# Shaping a nanobody against ubiquitin-related modifier 1

The target, ubiquitin-related modifier 1 homolog: MSIENSEISVTIEFGGGAELLFNKKKRHEVNLPGVNEWTIQKLLFWITDNLLKERQELFIQGDTVRPGILVLINDIDWELLGESDYKIKSGDTILFISTLHGG

The starting binder, a 118-residue nanobody: QVQLQESGGGLVQAGGSLRLSCTTSGFIELFLLLSWFRQAPGEEREFVGRIIVIDDLPRYADSVKGRFTISRDNAKNTFYLQMNSLKTEDTAVYYCAAKDYTYLDYYWGQGTQVTVSS

The two are predicted to dock like this:
């Protein structure tokens, strides 16, 4: 067997003002190293280490998103899919929307 | 406390159309996410479509894209699922769901039956 190039391709999107934490870039198409199982929790830490520019407390709290951030996985609220424990599949689109926009 | 009520289900022939309504007991602007799901007998509940209230771009499951449209009427505190070009595979109980702004709680309707005959 070869787990040759088992990279996982993921689209990460930000909205509702959350994109301001990422130099106003709303859409990020990234490849994750495929040697490990990727959950949303692992993705959050990866985002913090690789994409987040500043103000970490406005995005992550502990090991999950800050309260007030809506998370959609392929248009479905992550609350319905296991939240932080959801196992990411290649081709997934994960959208983070801050609910503080306009307010 | 928030109540959702679907209406508009029924029996329709393949190729026909139906419009489902979901009326909320509160102001529709106080939700973040408005969604439609469906469940056929013996199957898991399936995503149909959603709209984010502050984002005006609805999204749909691939199986219904181009045939189904979500819209809303804020004055009536109602959102809709317009279903066109119906297929027998669309037969299911359809549920509306909404996620509120303040507590991020999910609310579900009781469901309305849609039956598409060949």
């Amino acid at each position: 067997m070869s787990i040759e190039n088992s990279e996982i391709s993921v689209t990460i999107e930000f909205g509702g003002g959350a994109e301001l934490l990422f130099n106003k870039k709303k859409r990020h198409e990234v490849n994750l190293p495929g040697v490990n199982e990727w959950t949303i929790q692992k993705l959050l830490f990866w985002i913090t280490d690789n994409l987040l520019k500043e103000r970490q407390e406005l995005f992550i709290q502990g090991d999950t998103v800050r309260p007030g951030i809506l998370v959609l996985i392929n248009d479905i609220d992550w609350e319905l899919l296991g939240e932080s424990d959801y196992k990411i599949k290649s081709g997934d689109t994960i959208l983070f929307i801050s609910t503080l926009h306009g307010g | 406390q928030v109540q959702l009520q679907e209406s508009g289900g029924g029996l329709v022939q393949a190729g026909g159309s139906l419009r489902l309504s979901c009326t909320t007991s509160g102001f529709i602007e106080l939700f973040l996410l408005l969604s439609w799901f469906r469940q056929a007998p013996g199957e898991e509940r399936e995503f149909v479509g959603r709209i984010i209230v502050i984002d005006d771009l609805p999204r749909y499951a691939d199986s219904v894209k181009g045939r189904f449209t979500i819209s809303r009427d804020n004055a009536k505190n109602t959102f809709y699922l317009q279903m066109n070009s119906l297929k027998t595979e669309d037969t299911a109980v359809y549920y509306c769901a909404a996620k509120d702004y303040t507590y991020l709680d999910y609310y579900w309707g009781q469901g309305t039956q849609v039956t598409v005959s060949s």

The site on the target had a hydrophobic patch, formed by strand residues including L70, L72 and I97, beside an acidic stretch: D75 and D77 in a loop and E79 in a helix. The target's nonpolar I76 and L80 sat among those acids, and its T99 lay in the C-terminal tail. Numbering is sequential along each chain and follows no antibody scheme.

Every structure and outcome here came from computing and comparing predicted complexes, and none was measured. Each mutant was made from, and compared with, the best design so far, called the baseline.

## The hydrophobic strands and the acidic stretch

The first mutant was L33→I/R59→I. Binder L33, in CDR1, rested against target L72, while binder R59, in CDR2, formed a salt bridge with target D75. The pair was predicted to weaken binding greatly, and the starting design remained the baseline.

No reliable bound arrangement emerged, so there were no new contacts to read. Isoleucine cannot replace arginine's charge, and it branches closer to the backbone than leucine does. Either change could have been responsible.

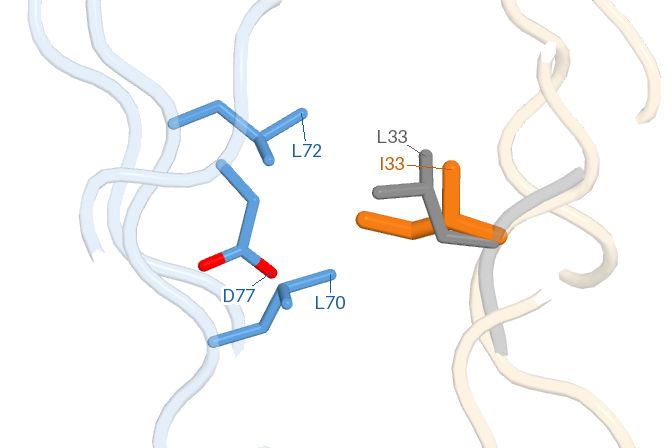
Binder L33→I near target L70, L72 and D77, with the mutant laid onto the earlier design's pose, the old side chain in gray, the new one in orange and target residues in blue. These views use one predicted model apiece and draw its polar contacts as dashes; only those that persist from model to model count as bonds in the text.

K99→T/Y106→H changed two CDR3 residues. Binder K99 lay against target L70 and made salt bridges with D77 and E79, and binder Y106 touched target D77 and L80. This mutant was flagged as probably far looser than the baseline in the prediction, and was dropped.

It could not be placed on the target with confidence. A short, neutral threonine would give up both salt bridges, which was a plausible cause, although the histidine's share could not be separated.

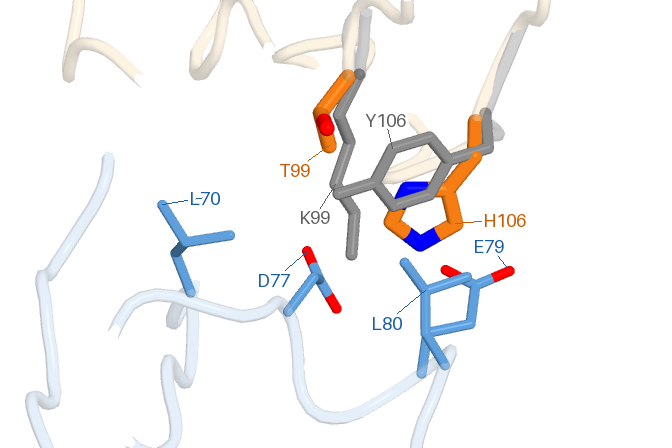
Binder K99→T/Y106→H laid onto the earlier design's pose, with target L70, D77, E79 and L80.

I52→L altered a single CDR2 residue that sat against target L72 and I97. With this mutation, affinity was expected to increase, and the mutant became the baseline.

Binder L52 touched the same two residues. Leucine and isoleucine match in size and are both hydrophobic, so the gain probably came from shape: moving the branch one carbon outward may have let the side chain settle more comfortably on the strands.

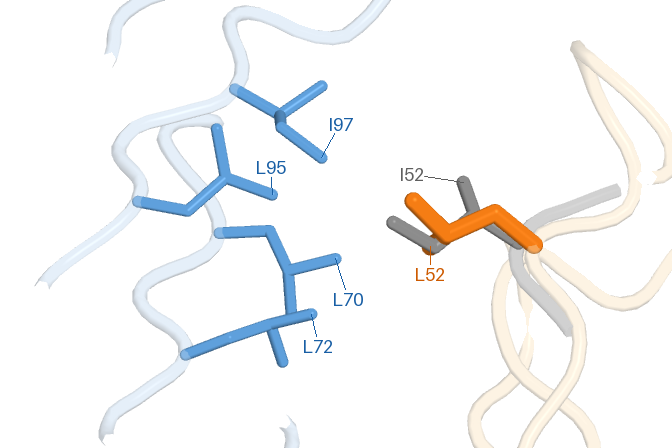
Binder I52→L beside target L70, L72, L95 and I97.

## The target's D75 and C-terminal tail

Next came R50→K/Y101→L. Binder R50, in CDR2, made a salt bridge with target D75, and binder Y101, in CDR3, lay along target T99, L100 and H101. The computed result was much weaker binding, and neither mutation was kept.

The complex was too uncertain to yield contacts. Lysine keeps the positive charge but lacks arginine's reach and its flat, hydrogen-bonding guanidinium group. That may have mattered at target D75, though this pair alone could not show which mutation did the damage.

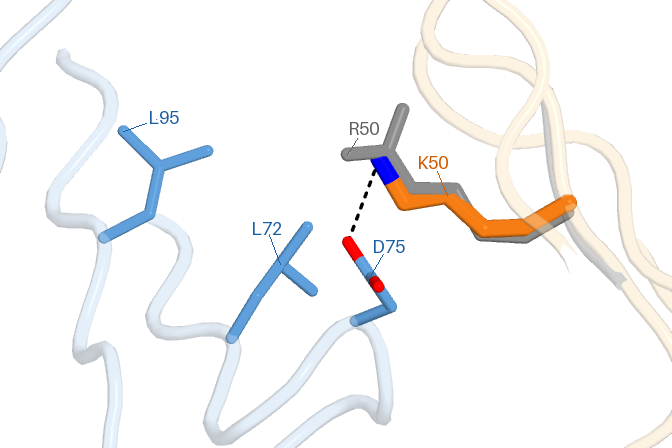
Binder R50→K with target L72, D75 and L95.

Y101→I/T102→L replaced the same binder tyrosine along with its neighbor T102, which only grazed target H101. With these mutations, predicted binding came out about equal to the baseline, which stayed in place.

Neither new side chain kept a steady hold on the target. Losing the tyrosine's contacts at no apparent cost suggested that its packing against the tail contributed little.

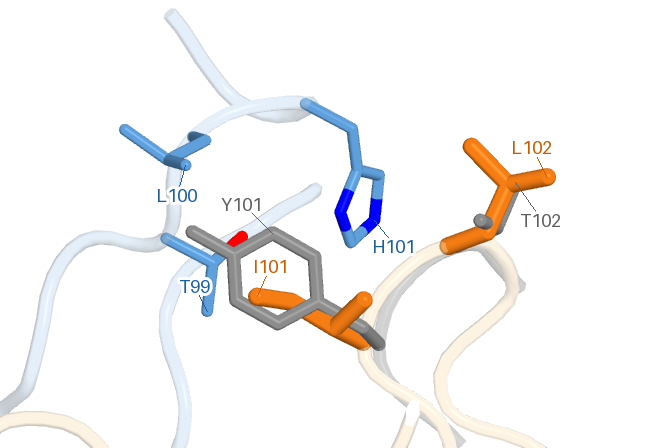
Binder Y101→I/T102→L near target T99, L100 and H101.

Y101→L then appeared alone, again removing the ring that lay along the target's tail. It left predicted binding essentially as it was and was not carried forward.

Binder L101 only brushed target T99 and H101. Because this mutation was tolerated by itself, R50→K became the likely cause of the earlier pair's large loss, implying that a positive charge alone was not enough at binder position 50.

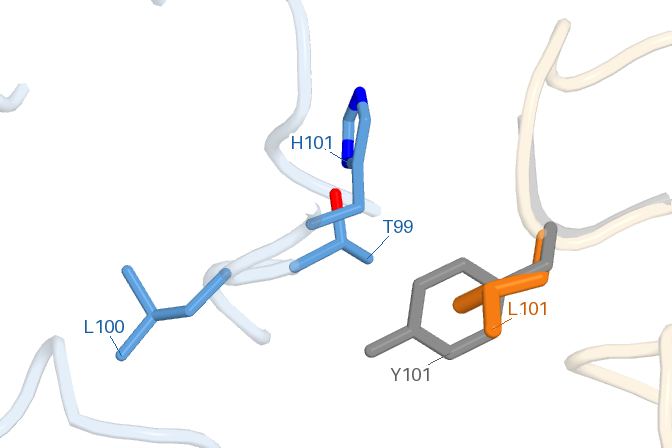
Binder Y101→L alongside target T99, L100 and H101.

T102→Y put a large ring where the binder's threonine had made glancing contact with target H101. The modelled binding was probably indistinguishable from the baseline's, so threonine stayed.

The tyrosine found no lasting partner on the target. As with leucine at this position, the extra bulk apparently had nothing to settle against.

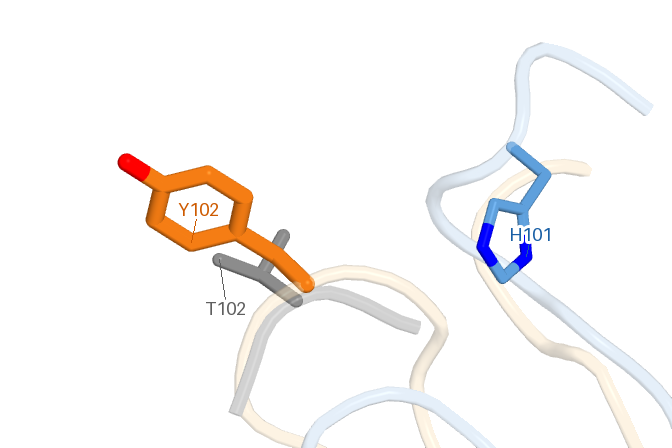
Binder T102→Y and target H101.

## Around target L70, L72 and E79

L52→V/R59→Y changed two CDR2 contacts: binder L52 on target L72 and I97, and binder R59 in its salt bridge with target D75. Affinity was predicted to fall sharply, and the baseline held.

No dependable pose was found. Valine may have been too short to reach the strands, and tyrosine could not supply the charge. Both mutants lacking binder R59 had fared badly, but each carried a second mutation, so the case for that arginine remained indirect.

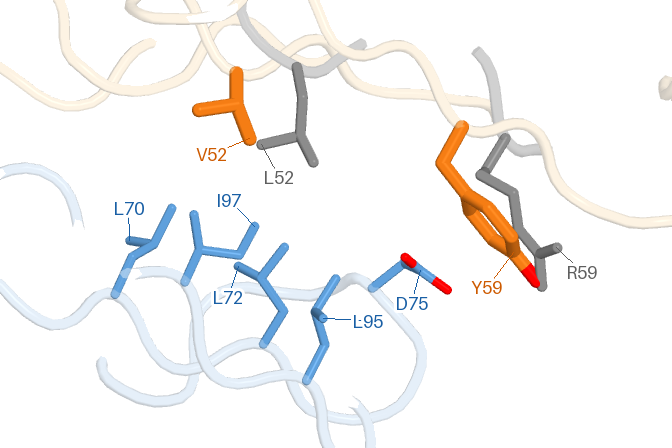
Binder L52→V/R59→Y with target L70, L72, D75, L95 and I97.

L33→V shortened the CDR1 residue that rested on target L72. Weaker binding was computed for this mutant, and leucine was retained.

Binder V33 touched target L70 instead of L72. Elsewhere, binder L32 gained a contact with target T99, while binder L104 lost one with target G68. Leucine's longer reach probably suited this spot, and the rearranged packing did not appear to compensate.

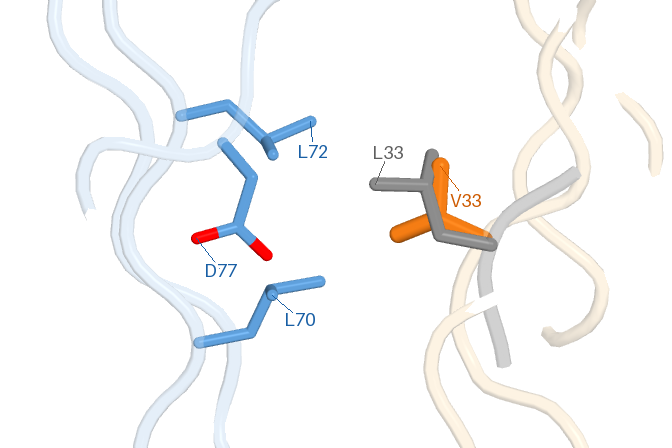
Binder L33→V beside target L70, L72 and D77.

L32→I/Y106→S followed. In the baseline, binder L32 leaned on target L70, and binder Y106 lay against target D77 and L80. With this pair, predicted binding came out far stronger, and both mutations joined L52 in the new baseline.

Binder I32 still touched target L70, while binder S106 traded the ring's packing for a hydrogen bond to target E79. Binder L104 also gained contacts with target I69 and L70. A small polar residue may have suited the acidic surface and let CDR3 settle closer to the strands, but neither mutation was tested alone.

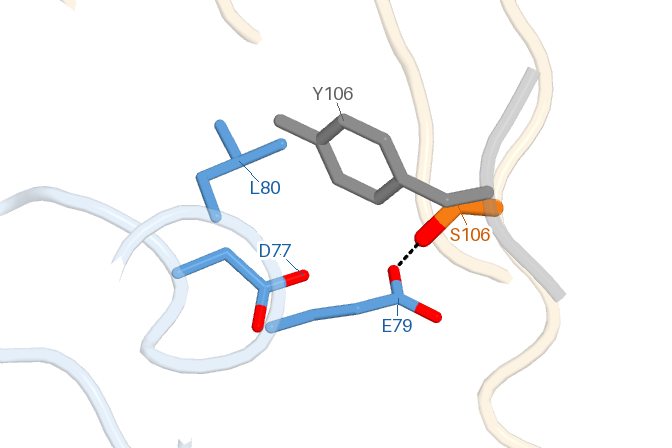
Binder Y106→S near target D77, E79 and L80.

## CDR2 and the contact with target T99

R50→F/Y101→L replaced the binder arginine paired with target D75 and the binder tyrosine, which now touched only target T99. The mutations weakened predicted binding by a large margin and were discarded.

Binder F50 still lay against target D75 but made no salt bridge, and binder L101 touched target T99 and H101. Binder L33 and L52 both lost contact with target L72, as did binder I54 with target I97. Since Y101→L had been neutral in an earlier baseline, phenylalanine was the likelier cause. The salt bridge may have helped hold the neighboring hydrophobic residues in place.

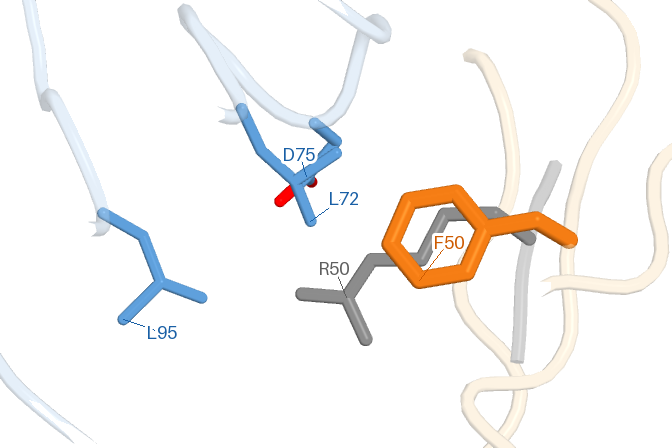
Binder R50→F with target L72, D75 and L95.

In V53→T/Y101→K, binder V53 of CDR2 had no steady contact with the target, while binder Y101 rested on target T99. Affinity was expected to rise, and this mutant became the baseline.

Binder T53 likewise made no steady contact. Binder K101 formed a backbone hydrogen bond to target T99, and binder I32 picked up a contact with that residue too. A backbone bond needs no particular side chain, so the contacts did not fully explain the gain. Either mutation might have subtly repositioned the loops.

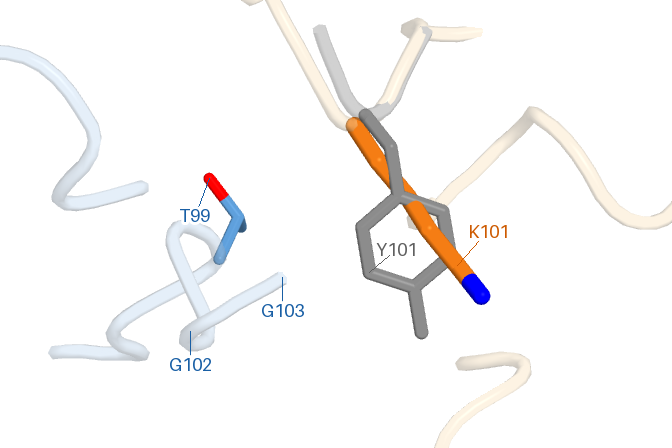
Binder Y101→K near target T99, G102 and G103.

## From target D77 across to G68

K99→R/K101→H exchanged two binder lysines: K99, which bridged target D77 and E79, and K101, whose backbone bonded to target T99. The computation gave weaker binding, so both lysines stayed.

Binder R99 kept both salt bridges and the contact with target L70, though its packing shifted from D77 to E79. Binder H101 kept the backbone bond and added packing and further hydrogen bonding to target T99, and binder L33 gained a contact with target L70. These contacts did not explain the loss. The bulkier arginine may have fitted less well, or lysine may have been preferable at position 101.

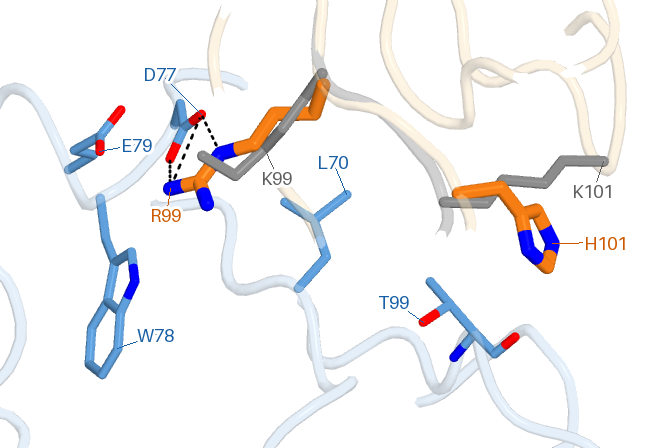
Binder K99→R/K101→H with target L70, D77, W78, E79 and T99.

L33→I/R50→H changed binder L33, now against target L72 and D77, and binder R50, still paired with target D75. The prediction marked it as probably much looser than the baseline, and it was set aside.

Binder I33 touched target L70 and L72. Binder H50 lay against target D75 and hydrogen-bonded to its backbone, but the salt bridge was gone. Histidine is shorter than arginine and usually neutral, so the result fitted a preference for arginine here, although isoleucine may have added to the cost.

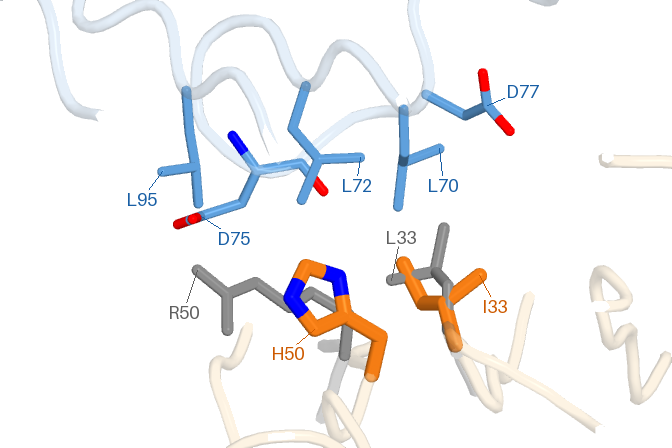
Binder L33→I/R50→H beside target L70, L72, D75, D77 and L95.

K101→Y/L104→I altered binder K101, with its backbone bond to target T99, and binder L104, which spread across target G68, I69, L70 and T99. Modelled binding came out weaker than for the baseline, which was kept.

Binder Y101 preserved the backbone bond and rested on target T99, while binder I104 lost touch with target I69. Isoleucine's shape may have covered this surface less well. This was also another weaker mutant lacking binder K101, so either mutation could have contributed.

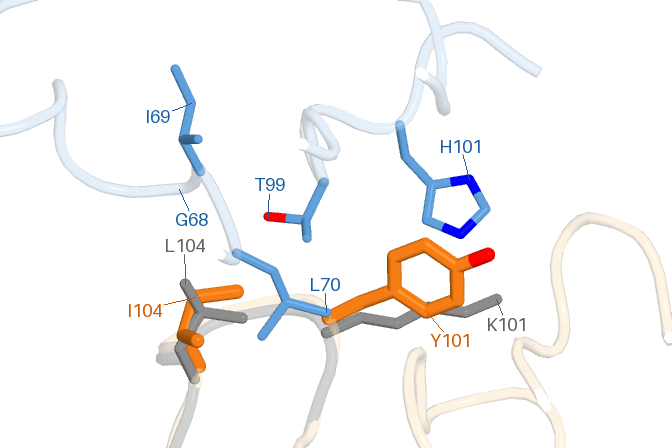
Binder K101→Y/L104→I with target G68, I69, L70, T99 and H101.

K99→Y replaced only the binder lysine that lay on target L70 and paired with D77 and E79. It was predicted to weaken binding severely, and the baseline was unchanged.

The mutant had no trustworthy bound pose, but here the loss could be assigned to a single mutation. A bulky, uncharged ring was probably a poor substitute for a flexible, positive side chain between two acids.

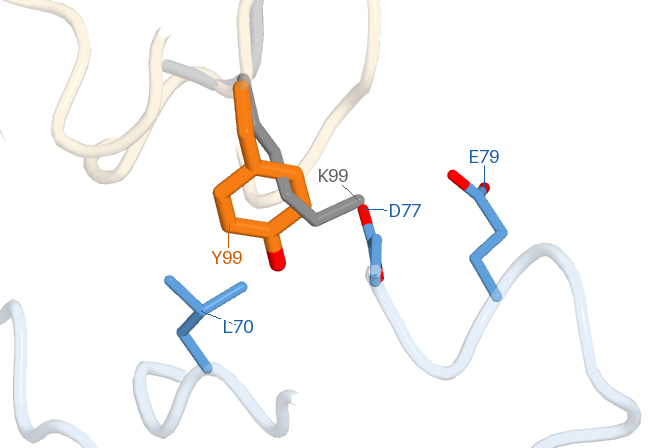
Binder K99→Y laid onto the earlier design's pose, with target L70, D77 and E79.

## The whole interface

The best design carried L32→I/I52→L/V53→T/Y101→K/Y106→S. Its interface was modelled with confidence, and its predicted binding was far stronger than that of the start.

Its sequence: QVQLQESGGGLVQAGGSLRLSCTTSGFIELFILLSWFRQAPGEEREFVGRILTIDDLPRYADSVKGRFTISRDNAKNTFYLQMNSLKTEDTAVYYCAAKDKTYLDSYWGQGTQVTVSS

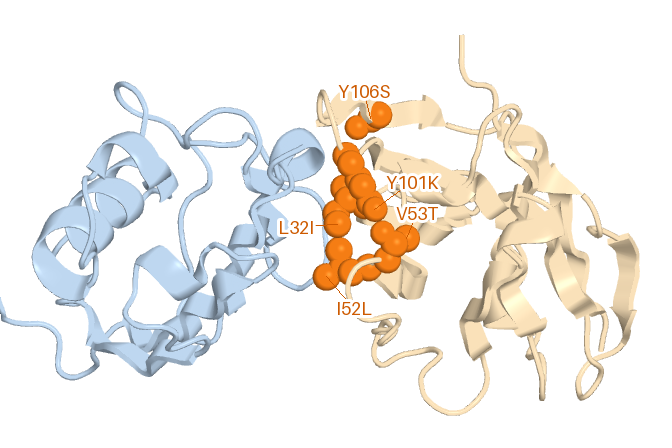
The whole final complex, with the target in pale blue, the binder in pale orange and the side chains that differ from the start as orange spheres.

The predictions favored specific positive side chains facing the target's acids: binder R50 and, on less direct evidence, R59 at target D75, and binder K99 between target D77 and E79. Every mutant that altered one of these fared worse, even when the charge was kept, although most carried a second mutation.

On the hydrophobic strands, they favored leucine at binder positions 33 and 52, and more tentatively at 104. Binder I32 with a small polar S106 was favored as a pair, as was T53 with K101. The binder's framework residues F37, F47 and W108 covered target I76 and L80 but were never varied.

For this target, the predictions argued against putting neutral or aromatic residues in place of the salt bridges, and against swapping the leucines at binder positions 33, 52 and 104 for valine or isoleucine. They offered no reward for new hydrophobic side chains at binder positions 101 and 102, beside the target's tail.